Antibody variants against UPF0102 protein A3D14_02765

The target is UPF0102 protein A3D14_02765 from unclassified Candidatus Saccharibacteria.

Target sequence: MTNFAHGRHAEAVAAEYLENEGYVVLEQNYRTRWCEIDIVAEKGKRVYFTEVKYRQTGAQGGGLDYITPQKLKQMKFAADFWVQDHGWTGDYTLAAIELSGPEYTVENCIFDL

Starting heavy and light variable domains, each numbered sequentially: VH: QVQLVQSGAEVKKPGASVKVSCKASGYTYTYAIVHWVRQAPGQRLEWMGDIIPDVNQTGYNQKFKGRVTITRDTSASTAYMELSSLRSEDTAVYYCARVDLSFRESWGQGTLVTVSS VL: DIVMTQSPLSLPVTPGEPASISCRSRQSLVDTSGNNLLAWYLQKPGQSPQLLIYKASNRASGVPDRFSGSGSGTDFTLKISRVEAEDVGVYYCFQSLQDPLTFGGGTKLEIK

The two are predicted to dock like this:
């Protein structure tokens, strides 16, 4: 399975994980000419703009280390873009989910990035 | 209220480059997109490209085939548009426009660039 | 490129009368969220353009309510319910759905 196919499957697994944790998935693969968001989920009147990362094998390492200061700026811009585009007036935050291996195991979750 | 002030008019020869600046003042800490748009005499408006200054992300009109470069200096609240390999057809007024995510929009006063032999 | 076609090219209007300007795109301007990414601009003589309408029907801040936008997909209309002398200029539609972002050819509104 290609990295693209793994990424798309990982996003589906992450969306199901969020639903099992009591989130309502509002949207997946939000794309504009300026930004993209993997999963938009809501819980408790708060929206979670969620980035999904997949690592293929049992390689050790920080799966969420790729959230550099630059990546965080991109995620914040995308969140604000979505908020304005949808007229959202409630609270919101950034989140990240790391998945790994052939079982798409959830390795790490941050719900207040 | 955000105000945009552009650099002054320029006269250039064919083959040269021009760099137009667009300085924002007033409330500038909101996310925004800065567009560059030109208008040749008697012609329609033509989009050249844009930038999201805070993430340094650009988009370009392929008509210019890499002759246009859009940059910014966030500490100076200034965006730049550079057009290289100038031709007489590039004679136009060049505008910057800043739109925030709530669709509040400001335009610079325009910069006349004249390209003549 | 998304071609934007405006009509009419020239629009002479008696003050106090309504005006209507059409913009047609070669492709749908609806994004994945259902928004029509169509804007209207006015360029008054000797001035920079100014935003009138965004997302097909939303008036920009400070724009008089005699201006209204409508339409969806590929067919859009700007209406001025009662034309005033200050409305003279060239009106452009503009799409922001995909690169390159494109303007219509303009409609010159004149007082006759």
């Amino acid at each position: 399975m290609t990295n693209f196919a793994h990424g798309r499957h990982a996003e589906a697994v992450a969306a199901e994980y969020l639903e099992n944790e009591g989130y309502v998935v509002l949207e997946q693969n939000y794309r504009t000419r300026w930004c993209e968001i993997d999963i938009v989920a809501e819980k408790g009147k708060r929206v979670y703009f969620t980035e999904v990362k997949y690592r293929q094998t049992g390689a050790q390492g920080g799966g969420l280390d790729y959230i550099t200061p630059q990546k965080l700026k991109q995620m914040k811009f995308a969140a604000d873009f979505w908020v304005q585009d949808h007229g959202w007036t409630g609270d919101y935050t950034l989140a990240a989910i790391e998945l790994s291996g052939p079982e798409y195991t959830v390795e790490n979750c941050i719900f207040d990035l | 209220q955000v105000q945009l002030v552009q650099s002054g008019a320029e006269v250039k020869k064919p083959g040269a480059s021009v760099k137009v600046s667009c300085k924002a003042s007033g409330y500038t800490y909101t996310y925004a997109i800065v567009h560059w748009v030109r208008q040749a005499p008697g012609q329609r408006l033509e989009w050249m490209g844009d930038i999201i200054p805070d993430v340094n992300q650009t988009g370009y009109n392929q008509k210019f085939k890499g002759r246009v470069t859009i940059t910014r200096d966030t500490s100076a609240s200034t965006a730049y548009m550079e057009l290289s390999s100038l031709r007489s057809e590039d004679t136009a007024v060049y505008y910057c426009a800043r739109v925030d995510l709530s669709f509040r929009e400001s335009w610079g006063q325009g910069t006349l660039v004249t390209v003549s032999s | 490129d998304i071609v934007m076609t405006q009509s009419p090219l020239s629009l002479p209007v008696t003050p106090g009368e309504p005006a209507s300007i059409s913009c047609r795109s070669r492709q749908s301007l609806v994004d994945t969220s259902g928004n029509n990414l169509l804007a209207w601009y006015l360029q008054k003589p000797g001035q920079s353009p100014q935003l009138l309408i965004y997302k097909a029907s939303n008036r920009a801040s400070g724009v008089p309510d005699r201006f209204s936008g409508s339409g969806s997909g590929t067919d859009f209309t700007l209406k001025i319910s009662r034309v005033e002398a200050e409305d003279v200029g060239v009106y452009y539609c503009f799409q922001s759905l995909q690169d390159p972002l494109t303007f219509g050819g303009g409609t010159k509104l004149e007082i006759k």

All structures and binding effects here are computed rather than measured, and may be mistaken.

Variant 1. Heavy Asp50Ile with light Thr32Tyr/Leu101Phe is predicted to bind much more weakly than the starting design. Heavy Asp50 forms a salt bridge with target Arg33, light Leu101 packs against that arginine, and light Thr32 grazes target Arg31. The variant has no reliable pose, but removing a charge partner and adding bulk around Arg33 are plausible causes.

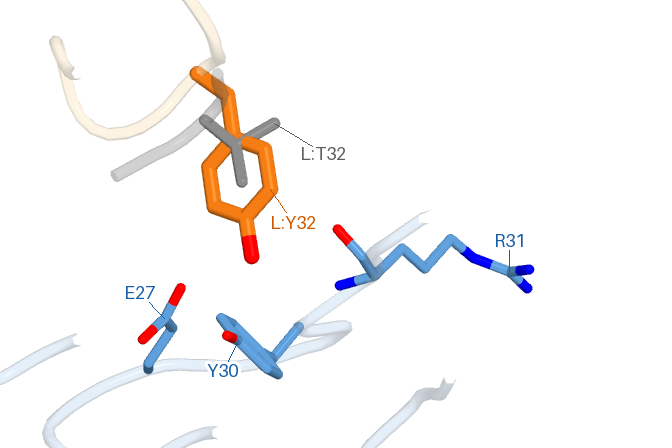
Light Thr32Tyr, overlaid on the earlier pose near target Glu27, Tyr30 and Arg31, with the old side chain gray, the new one orange and target residues blue. Throughout, dashed lines are the polar contacts of just the one model drawn; the text counts only contacts that most of the models share.

Variant 2. With heavy Tyr31Ile and light Lys55Glu, predicted binding is greatly reduced. Heavy Tyr31 lies against target Lys76, Phe77 and Asp80, while light Lys55 pairs with target Asp85. The new complex cannot be placed with confidence, though turning that salt bridge into a meeting of two acids is a likely liability.

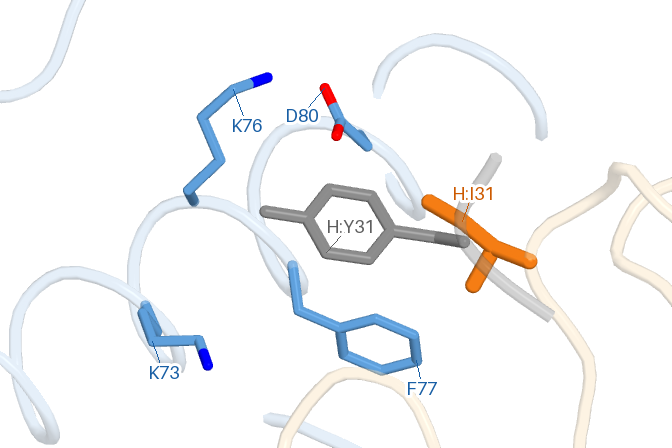
Heavy Tyr31Ile beside target Lys73, Lys76, Phe77 and Asp80.

Variant 3. Heavy Tyr31Ser with light Ser96Thr is predicted to bind more tightly and becomes the best design so far. In CDR-H1, serine keeps the contact with target Phe77 and gives up Lys76 and Asp80, suggesting the aromatic ring is dispensable. Light Thr96, like the serine before it, only brushes target Arg33. The contacts offer no clear reason for the gain.

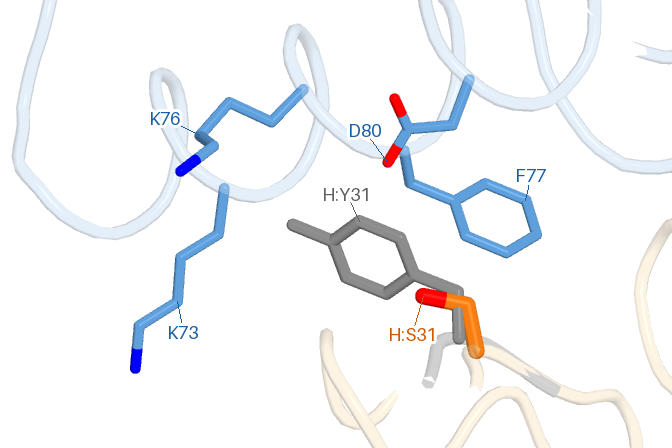
Heavy Tyr31Ser beside target Lys73, Lys76, Phe77 and Asp80.

Variant 4. Heavy Val55Gln/Gln57Ile/Ser102Ala is expected to hurt badly. Heavy Val55 packs against target Lys73 and Gln74 and hydrogen-bonds to Gln70 through its backbone. Heavy Gln57 bonds to the backbone of target Trp34, and heavy Ser102 to target Gln84. Isoleucine and alanine cannot make those side-chain bonds, but with no dependable pose the cause stays uncertain.

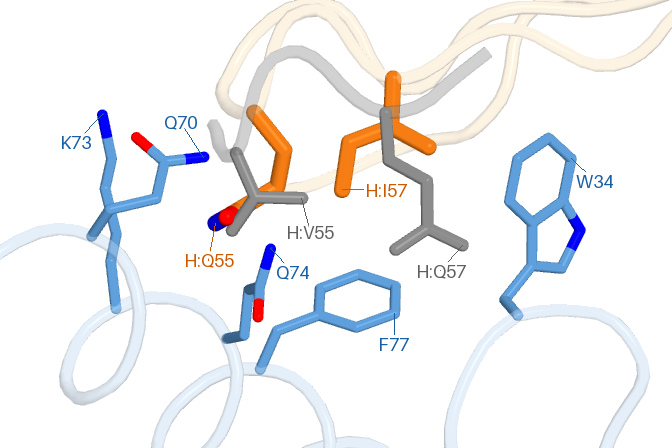
Heavy Val55Gln/Gln57Ile near target Trp34, Gln70, Lys73, Gln74 and Phe77.

Variant 5. The modelled interaction gets much weaker with heavy Leu101Ala and light Leu101Ile. In CDR-H3, leucine spans target Phe77, Asp80, Phe81 and Gln84, whereas alanine reaches only the last two. Light Ile101 still meets target Arg33, but light Ser33 and Asn35 lose their hydrogen bonds to target Asp85. Poorer coverage of the helix's aromatic face probably contributes, despite new CDR-H1 contacts there.

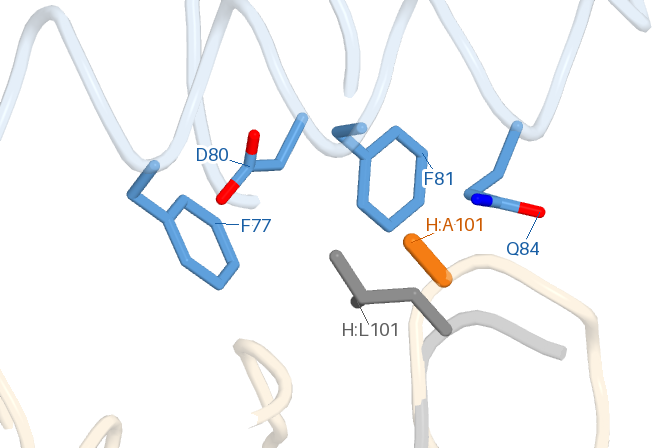
Heavy Leu101Ala against target Phe77, Asp80, Phe81 and Gln84.

Variant 6. Heavy His35Leu/Asp54Gln with light Thr32Tyr greatly reduces predicted binding. Heavy position 35 loses its faint contact with target Trp34, and heavy Gln54 only skims target Lys73 and Phe77. Light Tyr32 packs against target Arg31, which threonine merely grazes, and light Ser33 switches its hydrogen bond from target Asp85 to Glu27. These modest shifts do not readily explain so large a drop.

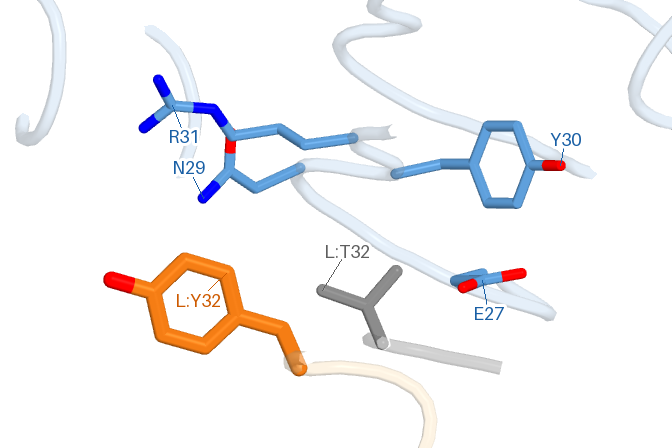
Light Thr32Tyr near target Glu27, Asn29, Tyr30 and Arg31.

Variant 7. Heavy Val55Met with light Leu97Pro is predicted to bind more weakly. Methionine keeps all of valine's contacts and also reaches target Phe77. Light position 97 remains marginal to target Arg33, and light Ser33 loses its bond to target Asp85. Proline may strain CDR-L3, or methionine's flexibility may offset its extra packing.

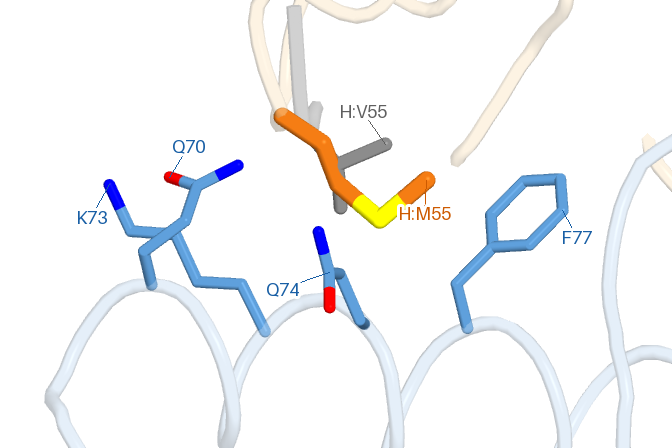
Heavy Val55Met beside target Gln70, Lys73, Gln74 and Phe77.

Variant 8. Predicted binding improves with heavy Asp54Glu and light Leu37Ala/Gln98Glu, and all three are carried forward. The longer heavy Glu54 stays near target Lys73 and now skims Phe77. Neither light position holds a steady contact before or after, so their effect may be indirect. Light Thr32 now packs against target Arg31, and light Lys55 gains a bond to the backbone of target Asp85. Light Ser33 switches from Asp85 to Glu27, as in variant 6, so that switch alone does not account for the gain.

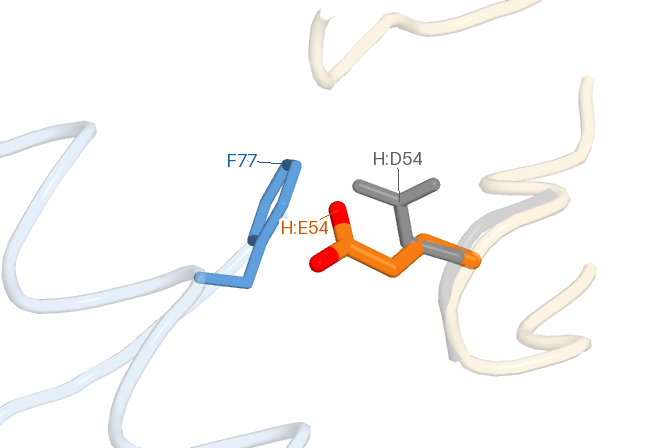
Heavy Asp54Glu next to target Phe77.

Variant 9. Heavy Glu54Pro/Gly59His makes the modelled interaction far weaker than in the best design so far. Both original CDR-H2 residues are peripheral, Glu54 by target Lys73 and Phe77, and Gly59 by target Arg33. No trustworthy pose emerges. Proline could distort the loop, and histidine could crowd the arginine.

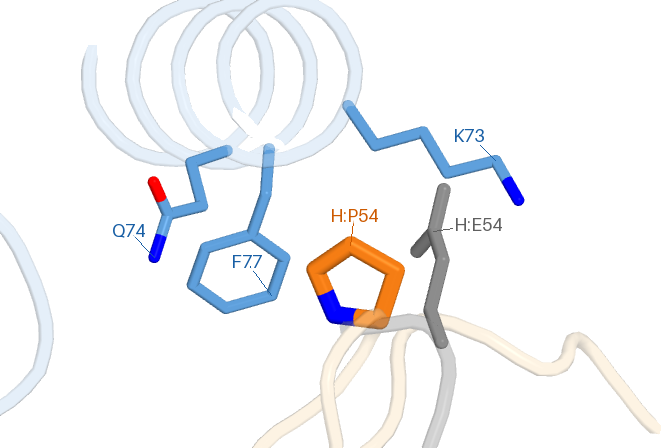
Heavy Glu54Pro near target Lys73, Gln74 and Phe77.

Variant 10. Heavy Ser102Gly with light Asp31Glu is expected to help, and becomes the best design so far. Light Asp31 sits close to the like charge of target Asp85, whereas glutamate packs against target Thr32, and light Thr32 gains a bond to the backbone of target Asn29. Glycine gives up the hydrogen bond to target Gln84, and heavy Gln57 and light Lys55 lose their bonds to the target backbone. Relieved repulsion may outweigh these losses, though neither substitution is tested alone.

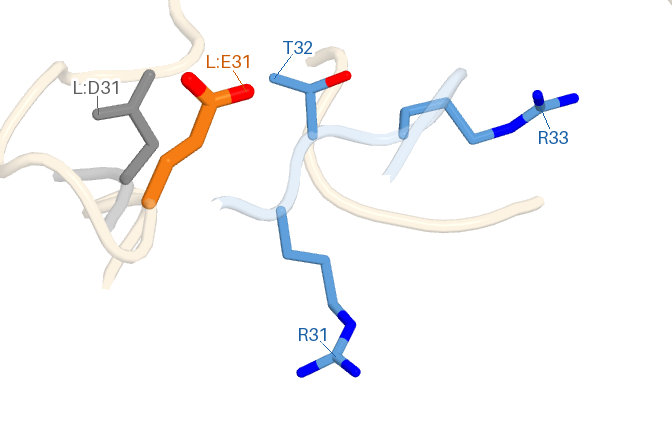
Light Asp31Glu beside target Arg31, Thr32 and Arg33.

Variant 11. Heavy Arg104His with light Asp99Gln leaves predicted binding essentially unchanged, and is not kept. Light Gln99 still packs against target Arg33, with a hydrogen bond replacing the salt bridge, so a neutral polar partner seems adequate here. Heavy position 104 has no stable contact either way, and heavy Gln57 regains its bond to target Trp34.

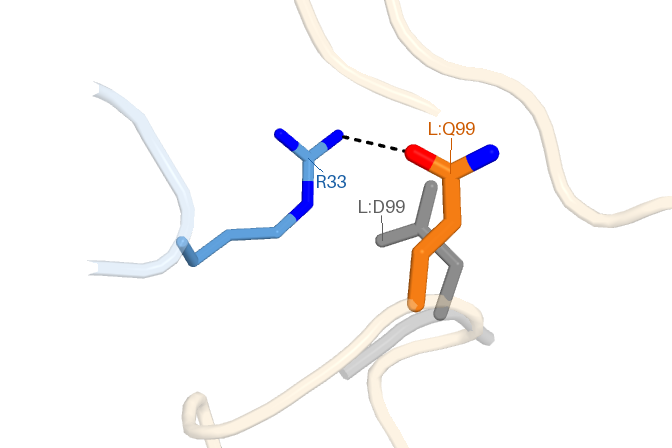
Light Asp99Gln against target Arg33.

Variant 12. Heavy Ser31Met/Ile52Phe is predicted to bind far more weakly. Heavy Ser31 rests on target Phe77, and heavy Ile52 contacts both target Trp34 and Phe77. The larger replacements may overfill the space around these rings, although the pose is too uncertain to confirm it.

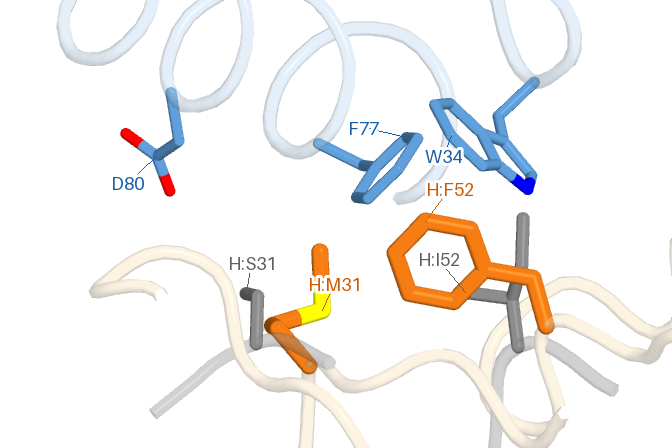
Heavy Ser31Met/Ile52Phe near target Trp34, Phe77 and Asp80.

Variant 13. With heavy Glu54Leu and light Ser33Asn, predicted binding falls sharply. Light Asn33 keeps serine's packing against target Tyr30 and adds a hydrogen bond to target Asp85. Heavy Leu54 still brushes target Lys73 but no longer Phe77. The contacts explain little, though losing an acid near that lysine may matter.

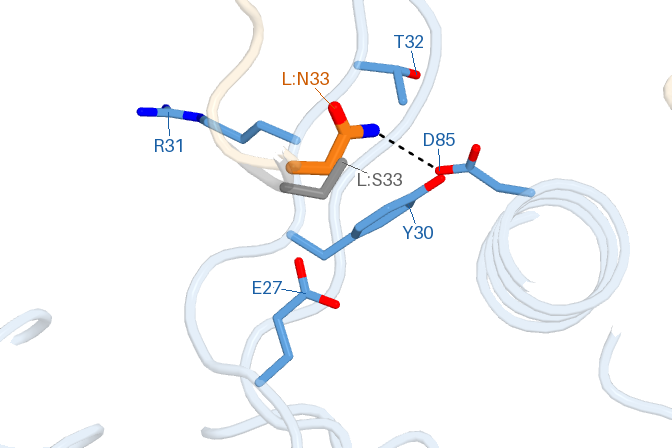
Light Ser33Asn among target Glu27, Tyr30, Arg31, Thr32 and Asp85.

Variant 14. Heavy Ile52Leu with light Glu31Thr is expected to hurt considerably. Leucine still contacts target Trp34 and Phe77, but heavy His35 and Asp50 lose their contacts with Trp34. Light Thr31 does not hold on to target Thr32, and light Thr32 loses its bond to target Asn29. New hydrogen bonds to Asp85 and the Trp34 backbone apparently cannot compensate for the looser grip on this target loop.

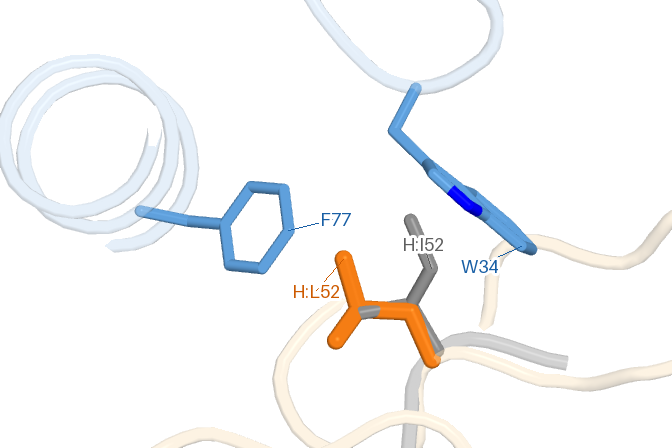
Heavy Ile52Leu against target Trp34 and Phe77.

Variant 15. The modelled interaction weakens greatly with heavy Asp50Thr/Gly59Val and light Asp99Glu. Heavy Asp50 both pairs with target Arg33 and hydrogen-bonds to target Trp34, while threonine only packs against Trp34. Heavy Val59 stays peripheral, and light Glu99 preserves its salt bridge to Arg33. Light Thr96 loses Trp34 as light Leu101 gains it, and the light Thr32 bond to target Asn29 disappears. As in variant 1, removing Asp50 is a leading suspect.

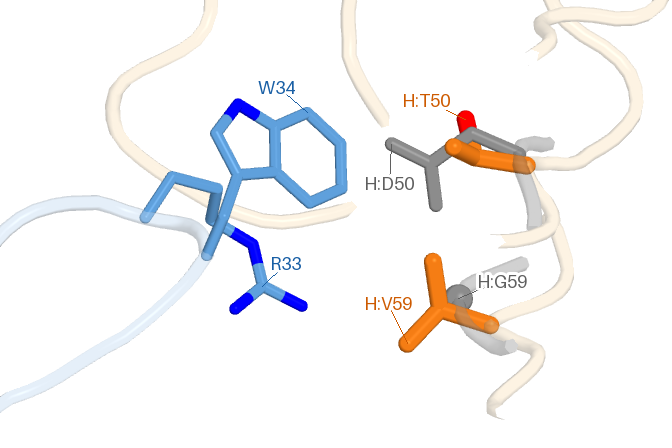
Heavy Asp50Thr/Gly59Val beside target Arg33 and Trp34.

The best design overall is variant 10, carrying heavy Tyr31Ser/Asp54Glu/Ser102Gly and light Asp31Glu/Leu37Ala/Ser96Thr/Gln98Glu. It has a confidently modelled interface and is predicted to bind much more tightly than the start.

Final sequences: VH: QVQLVQSGAEVKKPGASVKVSCKASGYTYTSAIVHWVRQAPGQRLEWMGDIIPEVNQTGYNQKFKGRVTITRDTSASTAYMELSSLRSEDTAVYYCARVDLGFRESWGQGTLVTVSS VL: DIVMTQSPLSLPVTPGEPASISCRSRQSLVETSGNNALAWYLQKPGQSPQLLIYKASNRASGVPDRFSGSGSGTDFTLKISRVEAEDVGVYYCFQTLEDPLTFGGGTKLEIK

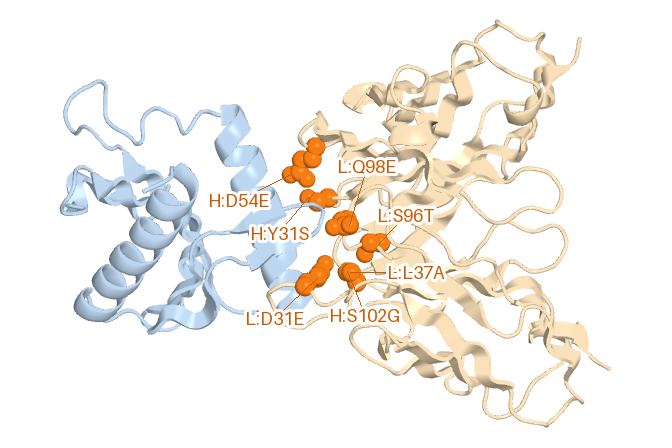
The final complex, with the target pale blue, the binder pale orange and side chains that differ from the start as orange spheres.

The predictions favor a binder that grips the target's Arg33 and Trp34 loop together with the helical face bearing Phe77 and Phe81. The loop is held by an acid at heavy 50, an acid or neutral amide at light 99, and packing from heavy Ile33 and His35 and light Thr96 and Leu101. The helix suits aliphatic side chains at heavy Ile52, Val55 and Leu101, with a small serine at heavy 31 and an acid at heavy 54. Light Lys55 and Asn35 complement target Asp85, while light Glu31, Thr32 and Ser33 cover target Asn29 to Thr32.

Because every variant combines substitutions, individual preferences remain inferences. The predictions argue against removing heavy Asp50, shrinking heavy Leu101, reshaping heavy Ile52, enlarging heavy Gly59 or light Thr32, putting proline in these binding loops, and placing acids near target Asp85. An extra contact alone is no assurance of tighter predicted binding.